Mutations in a minibinder against a DUF11 domain-containing protein

The target was a DUF11 domain-containing protein from Sphingomonadales.

Target sequence: MNVSILVKSLAGSIAMMAMASPALAAAQATPAASAQAPAAVSLKIDVMIEKTVTENGVSKVQLVDPKVVVPGDKLVYTLRYHNAGGLPAVNYVMTNPLPSAVLLAPDGAPGTDVSVDGGKTWGKLDALKVTATDGSPRAAAAADVTHIRWTIAQIAPGASGEVQYHGIVR

Starting binder sequence: MEFKKLGKVILRFPMKFKNSNIEIEAPNILRLKGESEEEFEKRAKEEMKKAREEFKKEYGLED

A model of the two together, with the target as the first chain:
């Protein structure tokens, strides 16, 4: 007989109910009757500077508050979203133009759809081409990216989330 | 056109639209080394104007 297994099963159920906590459950129960409004997604974008620090031959990455930047500085943009509405946002498309002073870092937005032509066409970066100066096609690189697009399958009412991309100052 | 200054190194442009529940607080424009405050603000306003038009088109939004 294994009391640990029984406790883990009960704790699992309690943990699931605790993750849906009385505060979250009360908020869902209380506003649910009055929160039949459509989805209402807000977007906040934050930027941090990515700093590499080496200690005892070990490099690690820290995010620090923004300061005056120079070409080559590494940036992390965080797009924070929140659905304040009463209905889920389904297949929510979040399109973000890169600031003109920012290049997409190599592998800076893995798995996303991007545009290299100002939002006219979209695809995975490794499937895109650009016209070189001699008029011939070449494979697109991260530095050619003008826009990034995320598709979020669902944002439940009251839910928040975030996506990130890494940039380099031009 | 209005911006929100976070110290002397970031300008933020909160964007609200009349026909949508969408609020966007973007872009975040960082000050470049060698820019005067006036040059930074001018560049940031140009960036905000451009970004606002792109968001309006992308999300079908109106002022």
């Amino acid at each position: 007989m294994n009391v640990s297994i029984l406790v883990k099963s009960l704790a699992g159920s309690i943990a699931m109910m605790a993750m849906a906590s009385p505060a979250l459950a009360a908020a869902q129960a209380t506003p649910a009757a009055s929160a039949q409004a459509p989805a209402a997604v807000s977007l906040k974008i934050d930027v941090m500077i990515e700093k590499t620090v080496t200690e005892n031959g070990v490099s690690k990455v820290q995010l620090v508050d923004p300061k005056v930047v120079v070409p080559g500085d590494k940036l992390v943009y965080t797009l924070r979203y929140h659905n304040a509405g009463g209905l889920p946002a389904v297949n929510y498309v979040m399109t973000n133009p890169l600031p003109s002073a920012v290049l997409l870092a190599p592998d800076g937005a893995p798995g996303t759809d991007v545009s290299v032509d100002g939002g006219k066409t979209w695809g995975k970066l490794d499937a895109l081409k650009v016209t070189a100066t001699d008029g011939s096609p070449r494979a697109a690189a991260a530095a050619d990216v003008t826009h990034i697009r995320w598709t979020i399958a669902q944002i439940a009412p009251g839910a928040s989330g975030e996506v990130q991309y890494h940039g380099i100052v031009r | 056109m209005e911006f929100k200054k976070l110290g002397k190194v970031i300008l933020r442009f909160p964007m609200k639209f009349k026909n949508s529940n969408i609020e966007i607080e973007a872009p975040n424009i960082l000050r470049l080394k060698g820019e005067s405050e006036e040059e930074f603000e001018k560049r940031a306003k140009e960036e905000m104007k451009k970004a606002r038009e792109e968001f309006k088109k992308e999300y079908g939004l109106e002022d």

All structures and effects described here are computed predictions, and none has been tested experimentally.

1. Binder Asn28 was mutated to Glu, Glu47 to Arg and Glu58 to Asp. Loop residue Asn28 had hydrogen-bonded to the backbone of target Ile45; on the helix, Glu47 had bonded to target Ser100, and Glu58 to target Thr95 while forming a salt bridge with Arg149. The variant was predicted to bind far less tightly than the parent sequence, here the starting binder. It could not be placed reliably, possibly because several polar contacts were disturbed together.

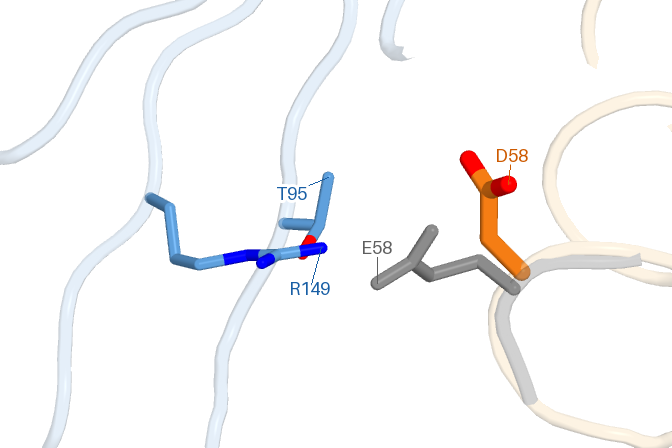
Glu58 to Asp overlaid on the parent pose near target Thr95 and Arg149, with the old side chain gray, the new one orange and target residues blue. Only one of the repeated predictions is pictured each time, with dashes for its possible hydrogen bonds; the text counts only contacts that most of the models share.

2. Binder Glu25 was mutated to Met and Arg31 to Leu. Strand residue Glu25 had paired backbones with target Leu43 and Ile45 and rested against Lys44; loop residue Arg31 had contacted target Val68 and paired with Val69. With both mutations, predicted affinity was lower. The binding geometry was uncertain, but Met would forgo any attraction to target Lys44.

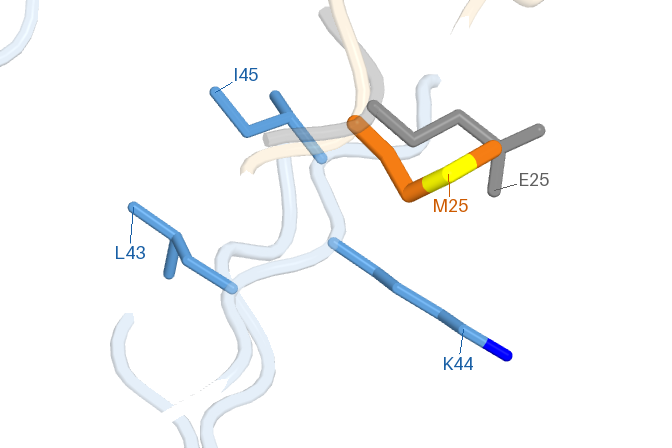
Glu25 to Met, with target Leu43, Lys44 and Ile45.

3. Binder loop residues Ile10 and Lys33 were mutated to Phe and Leu, respectively. Ile10 had touched target Pro66, while Lys33 had lain against target Val68 and Val70 and paired with Val69. Judged against the parent sequence, the mutations diminished predicted binding. No dependable complex emerged; the new shapes may have fitted this target loop poorly despite being hydrophobic.

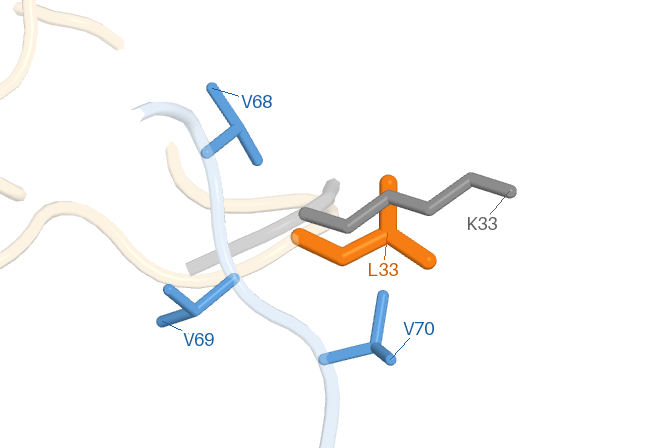
Lys33 to Leu, with target Val68, Val69 and Val70.

4. Binder Arg12 was mutated to Ile, Glu23 to Ala and Lys33 to Ser. Arg12 had formed a salt bridge with target Asp46, Glu23 had grazed target Val41 to Leu43, and Lys33 had covered target Val68 and Val70. Computed affinity decreased sharply. The pose was unresolved, although Ile cannot form a salt bridge and Ser offers little packing surface.

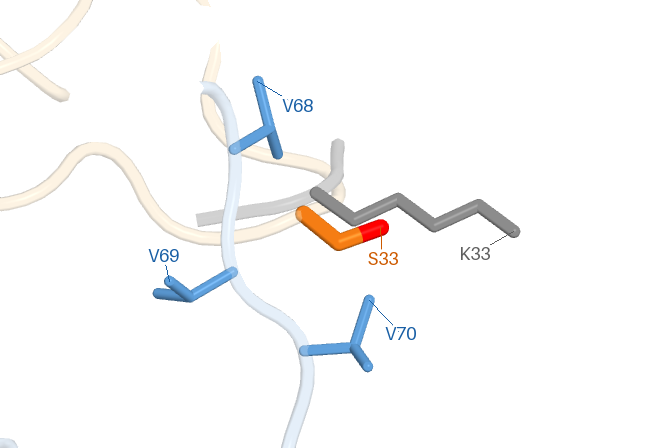
Lys33 to Ser, with target Val68, Val69 and Val70.

5. Binder Asn21 was mutated to Gln and Glu58 to Gln. Asn21 had brushed target Ala39 and Ala40, and Glu58 had engaged target Thr95 and Arg149. The mutations appeared to compromise predicted binding. No trustworthy pose resulted; Gln58 may have given up the charge pairing without a compensating gain.

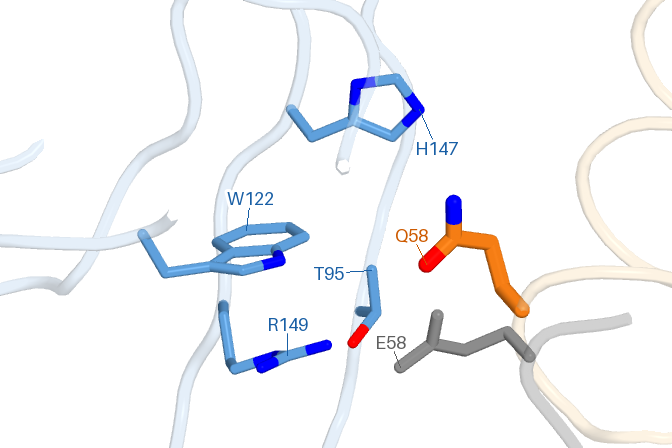
Glu58 to Gln overlaid on the parent pose, with target Thr95, Trp122, His147 and Arg149.

6. Binder Glu25 was mutated to Arg, Glu54 to Arg and Phe55 to Leu. Glu25 had adjoined target Lys44; helix residues Glu54 and Phe55 had rested on target Pro97, with Glu54 also hydrogen-bonding to His147. The modelled complex was much weaker than that of the parent sequence. Its arrangement was uncertain, but repulsion from target Lys44 and poorer coverage of Pro97 were plausible causes.

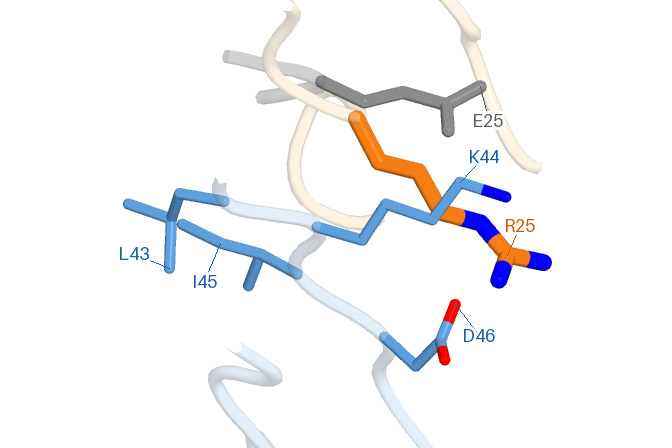
Glu25 to Arg overlaid on the parent pose, with target Leu43 to Asp46.

7. Binder Glu25 was mutated to Ala and Ala26 to Arg. Glu25 had lain along target Leu43 to Ile45, and Ala26 against Ile45. Once these mutations were present, expected affinity was lower. The variant lacked a reliable pose; a bulky, charged Arg may have been ill suited beside hydrophobic target Ile45.

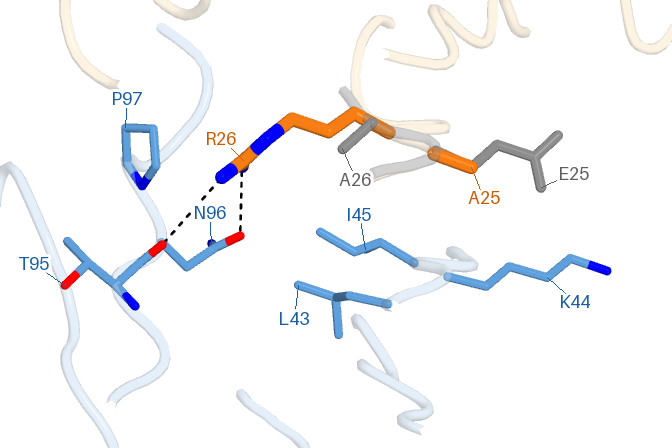
Ala26 to Arg and Glu25 to Ala, with target Leu43 to Ile45 and Thr95 to Pro97.

8. Binder Asn28 was mutated to Gln and Arg31 to Lys. Asn28 had bonded to the backbone of target Ile45, and Arg31 had contacted target Val68 and Val69. The mutations conferred essentially no change in predicted binding. Gln28 instead hydrogen-bonded to target Asp46 and packed against Asp46 and Val47, while Lys31 preserved the Arg contacts, suggesting an even exchange. Neither mutation was kept.

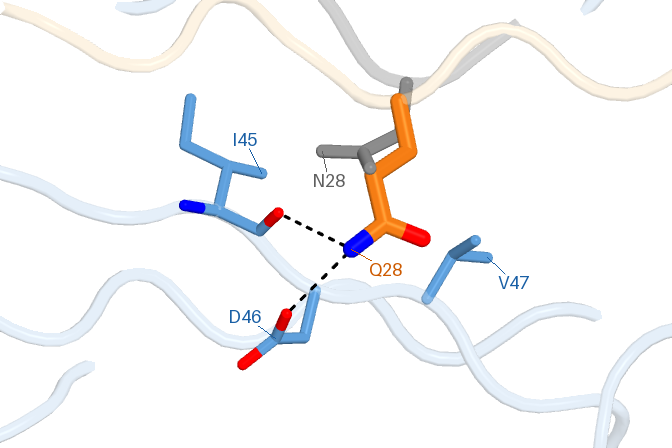
Asn28 to Gln, with target Ile45, Asp46 and Val47.

9. Binder Leu32 was mutated to Val, Glu58 to Arg and Tyr59 to Asp. Leu32 had skimmed target Val68, Val69 and Val169, Glu58 had paired with target Arg149, and Tyr59 had hydrogen-bonded to the backbone of target Thr95. Predicted affinity decreased relative to the parent sequence. Placement was unreliable; Arg58 might have repelled target Arg149, and Asp59 lacked the reach of Tyr.

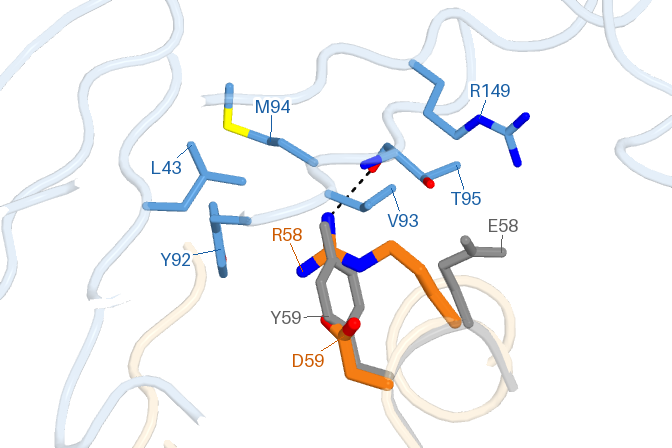
Glu58 to Arg and Tyr59 to Asp, with target Leu43, Tyr92 to Thr95 and Arg149.

10. Binder Glu23 was mutated to Arg, Glu25 to Asp and Lys50 to Glu. The glutamates had flanked the target strand from Val41 to Ile45, Glu23 only loosely, while Lys50 had no persistent contact. The combination appeared to weaken computed binding. No credible pose was available to explain why.

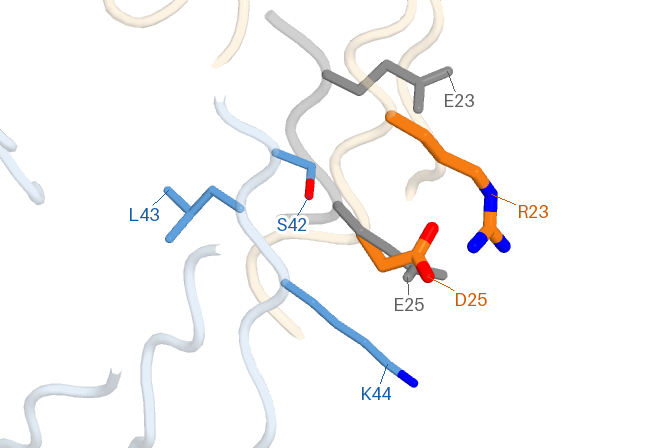
Glu25 to Asp and Glu23 to Arg, with target Ser42, Leu43 and Lys44.

11. Binder Ile22 was mutated to Met, Glu23 to Thr and Leu32 to Phe. All had made only marginal contact: Ile22 with target Val41, Glu23 with Val41 to Leu43, and Leu32 with Val68, Val69 and Val169. The variant was predicted to bind more tightly and became the parent sequence. Met22 packed against target Leu43, Thr23 hydrogen-bonded to Ser42 and paired backbones with Leu43, and Phe32 contacted Val69 and Ala101. Longer strand pairing and added hydrophobic contact probably outweighed small losses, including the bond from binder Glu58 to target Thr95, although no mutation was tested alone.

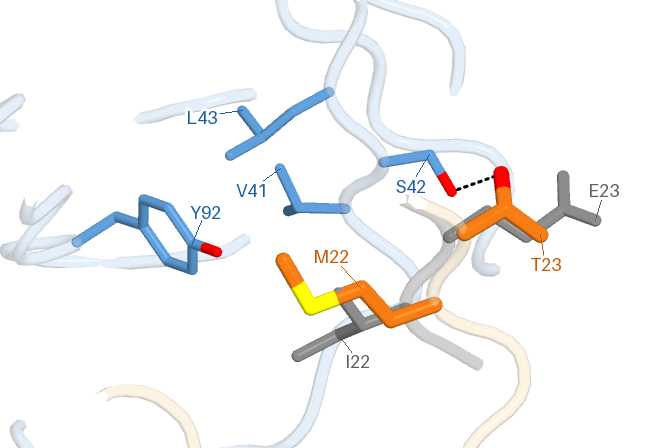
Ile22 to Met and Glu23 to Thr, with target Val41, Ser42, Leu43 and Tyr92.

12. Binder Glu25 was mutated to Ala and Lys50 to Pro. Glu25 had run alongside target Leu43 to Ile45, and Lys50 had grazed target Ser100. With these mutations, predicted affinity was much lower. The pose was indeterminate; Pro may have distorted the binder helix, while Ala offered little to target Lys44.

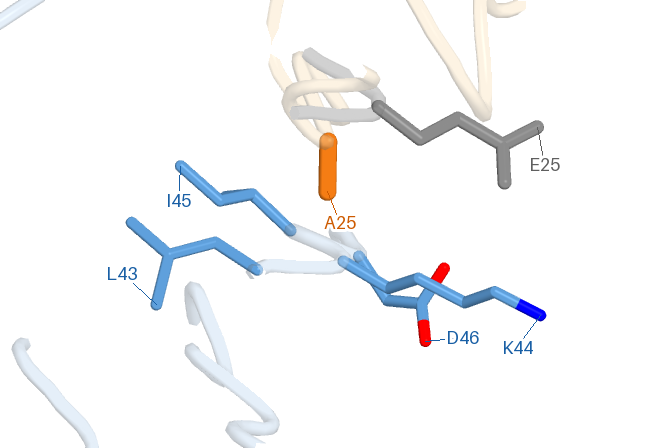
Glu25 to Ala overlaid on the parent pose, with target Leu43 to Asp46.

13. Binder Lys50 was mutated to Glu and Tyr59 to Arg. Lys50 had brushed target Ser100, and Tyr59 had bonded to the backbone of target Thr95. Against the parent sequence, the pair greatly diminished modelled binding. Glu50 made no lasting contact, and Arg59 bonded instead to target Tyr92 and the Val93 backbone. Despite gains elsewhere, binder Met22 lost its packing on target Leu43 and Thr23 its bonds to Ser42, suggesting that the neighboring strand contact had been unsettled.

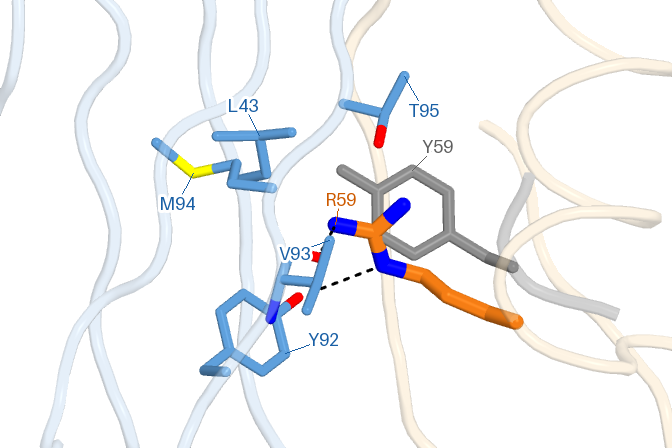
Tyr59 to Arg, with target Leu43 and Tyr92 to Thr95.

14. Binder Arg12 was mutated to Asp, Lys50 to Met and Tyr59 to Arg. Arg12 had engaged target Asp46 and the Ile45 backbone, Lys50 had lightly touched target Ser100, and Tyr59 had bonded to target Thr95. Expected affinity decreased steeply. No pose was convincing; like charges at binder Asp12 and target Asp46 may have contributed.

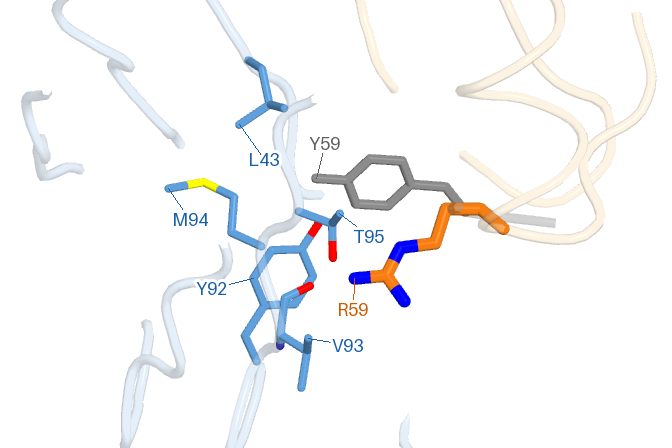
Tyr59 to Arg overlaid on the parent pose, with target Leu43 and Tyr92 to Thr95.

15. Binder Glu25 was mutated to Gln and Phe55 to Ile. Their side chains had rested against target Lys44 and Pro97, respectively. The mutations appeared to compromise predicted binding severely. The geometry was uncertain, but the loss of a charge near Lys and an aromatic ring against Pro could both have mattered.

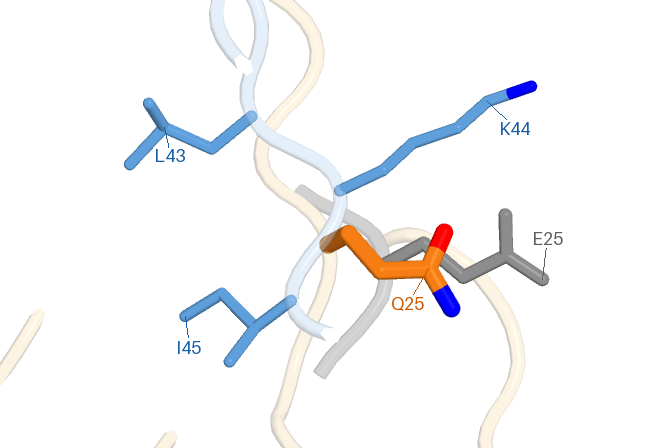
Glu25 to Gln, with target Leu43, Lys44 and Ile45.

16. Binder Glu47 and Glu54 were both mutated to Tyr. Glu47 had hydrogen-bonded to target Ser100, and Glu54 to target His147 while touching Pro97. The complex was predicted to be far weaker than that of the parent sequence. Tyr47 packed against target Pro99, and Tyr54 against Pro97 and His147, but both hydrogen bonds disappeared, and the added packing apparently did not compensate.

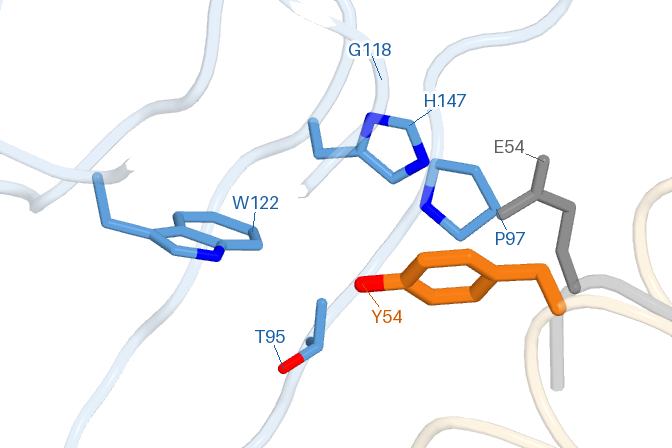
Glu54 to Tyr, with target Thr95, Pro97, Gly118, Trp122 and His147.

17. Binder Met22 was mutated to Ile and Arg31 to Lys. Met22 had packed against target Leu43, and Arg31 had contacted target Val68 and Val69. With both in place, computed affinity was much lower. Lys31 retained its contacts, whereas Ile22 only skimmed target Ala39 and Val41, and binder Thr23 lost its bonds to target Ser42. Because Lys31 had appeared tolerated in variant 8, the shorter, branched Ile22 was the likelier cause.

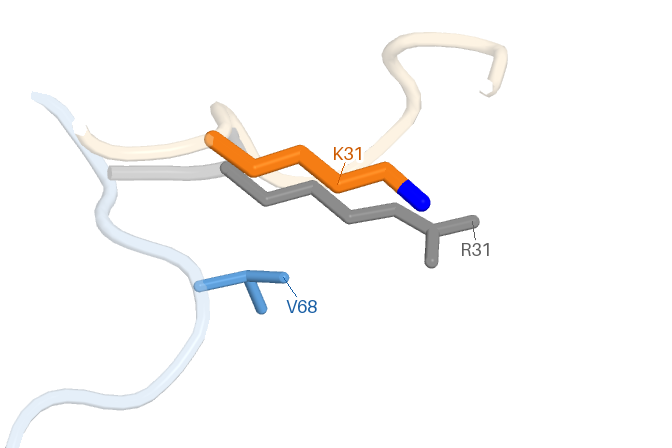
Arg31 to Lys, with target Val68.

18. Binder Ala51 was mutated to Met and Glu58 to Leu. Ala51 had made no stable contact, and Glu58 had rested against target Thr95. Relative to the parent sequence, the pair greatly improved predicted binding, and both mutations were retained. Met51 reached target Pro97, and Leu58 packed against Thr95, Pro97 and His147. Together they probably enclosed the proline in a larger nonpolar patch, which the Asp, Gln and Arg tried earlier at position 58 were less suited to provide.

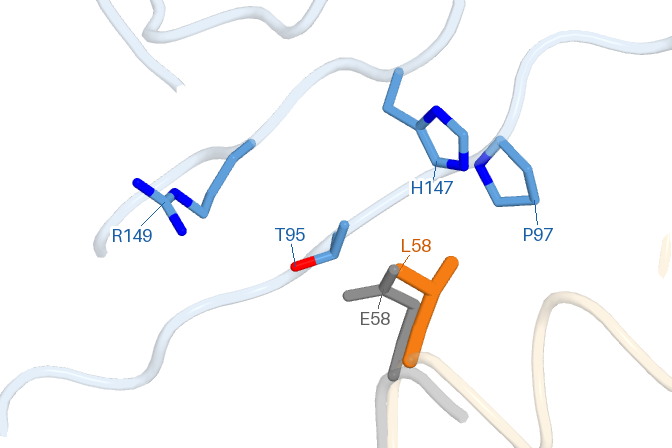
Glu58 to Leu, with target Thr95, Pro97, His147 and Arg149.

Variant 18 was the best overall and was predicted to bind far better than the starting binder, with a confidently modelled interface. It carried Ile22 to Met, Glu23 to Thr, Leu32 to Phe, Ala51 to Met and Glu58 to Leu.

Final binder sequence: MEFKKLGKVILRFPMKFKNSNMTIEAPNILRFKGESEEEFEKRAKEEMKKMREEFKKLYGLED

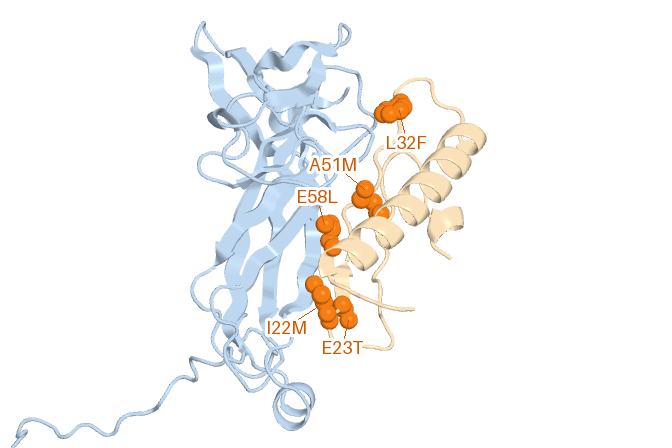
The final complex, with the target pale blue, the binder pale orange and side chains that differ from the start shown as orange spheres.

The predictions favored a binder that engaged three target regions, although the combined mutations left individual contributions uncertain. Along the target strand from Ser42 to Asp46, they favored backbone pairing through binder Thr23 and Glu25, a flexible hydrophobic Met22 against Leu43, and complementary charges, with Glu25 by Lys44 and Arg12 by Asp46. At the target loop from Pro66 to Val70, they favored hydrophobic binder Leu30 and Phe32, with long side chains and backbone pairing at positions 31 and 33. Around target Pro97, they favored nonpolar Met51, Phe55 and Leu58 on the binder helix, bordered by hydrogen bonds from Glu47 to target Ser100, Glu54 to His147 and Tyr59 to the Thr95 backbone. The predictions disfavored variants that replaced binder Arg12, Glu25, Lys33, Phe55 or Tyr59, reverted Met22 to Ile, put Pro in the helix, or exchanged Glu47 and Glu54 for Arg or Tyr.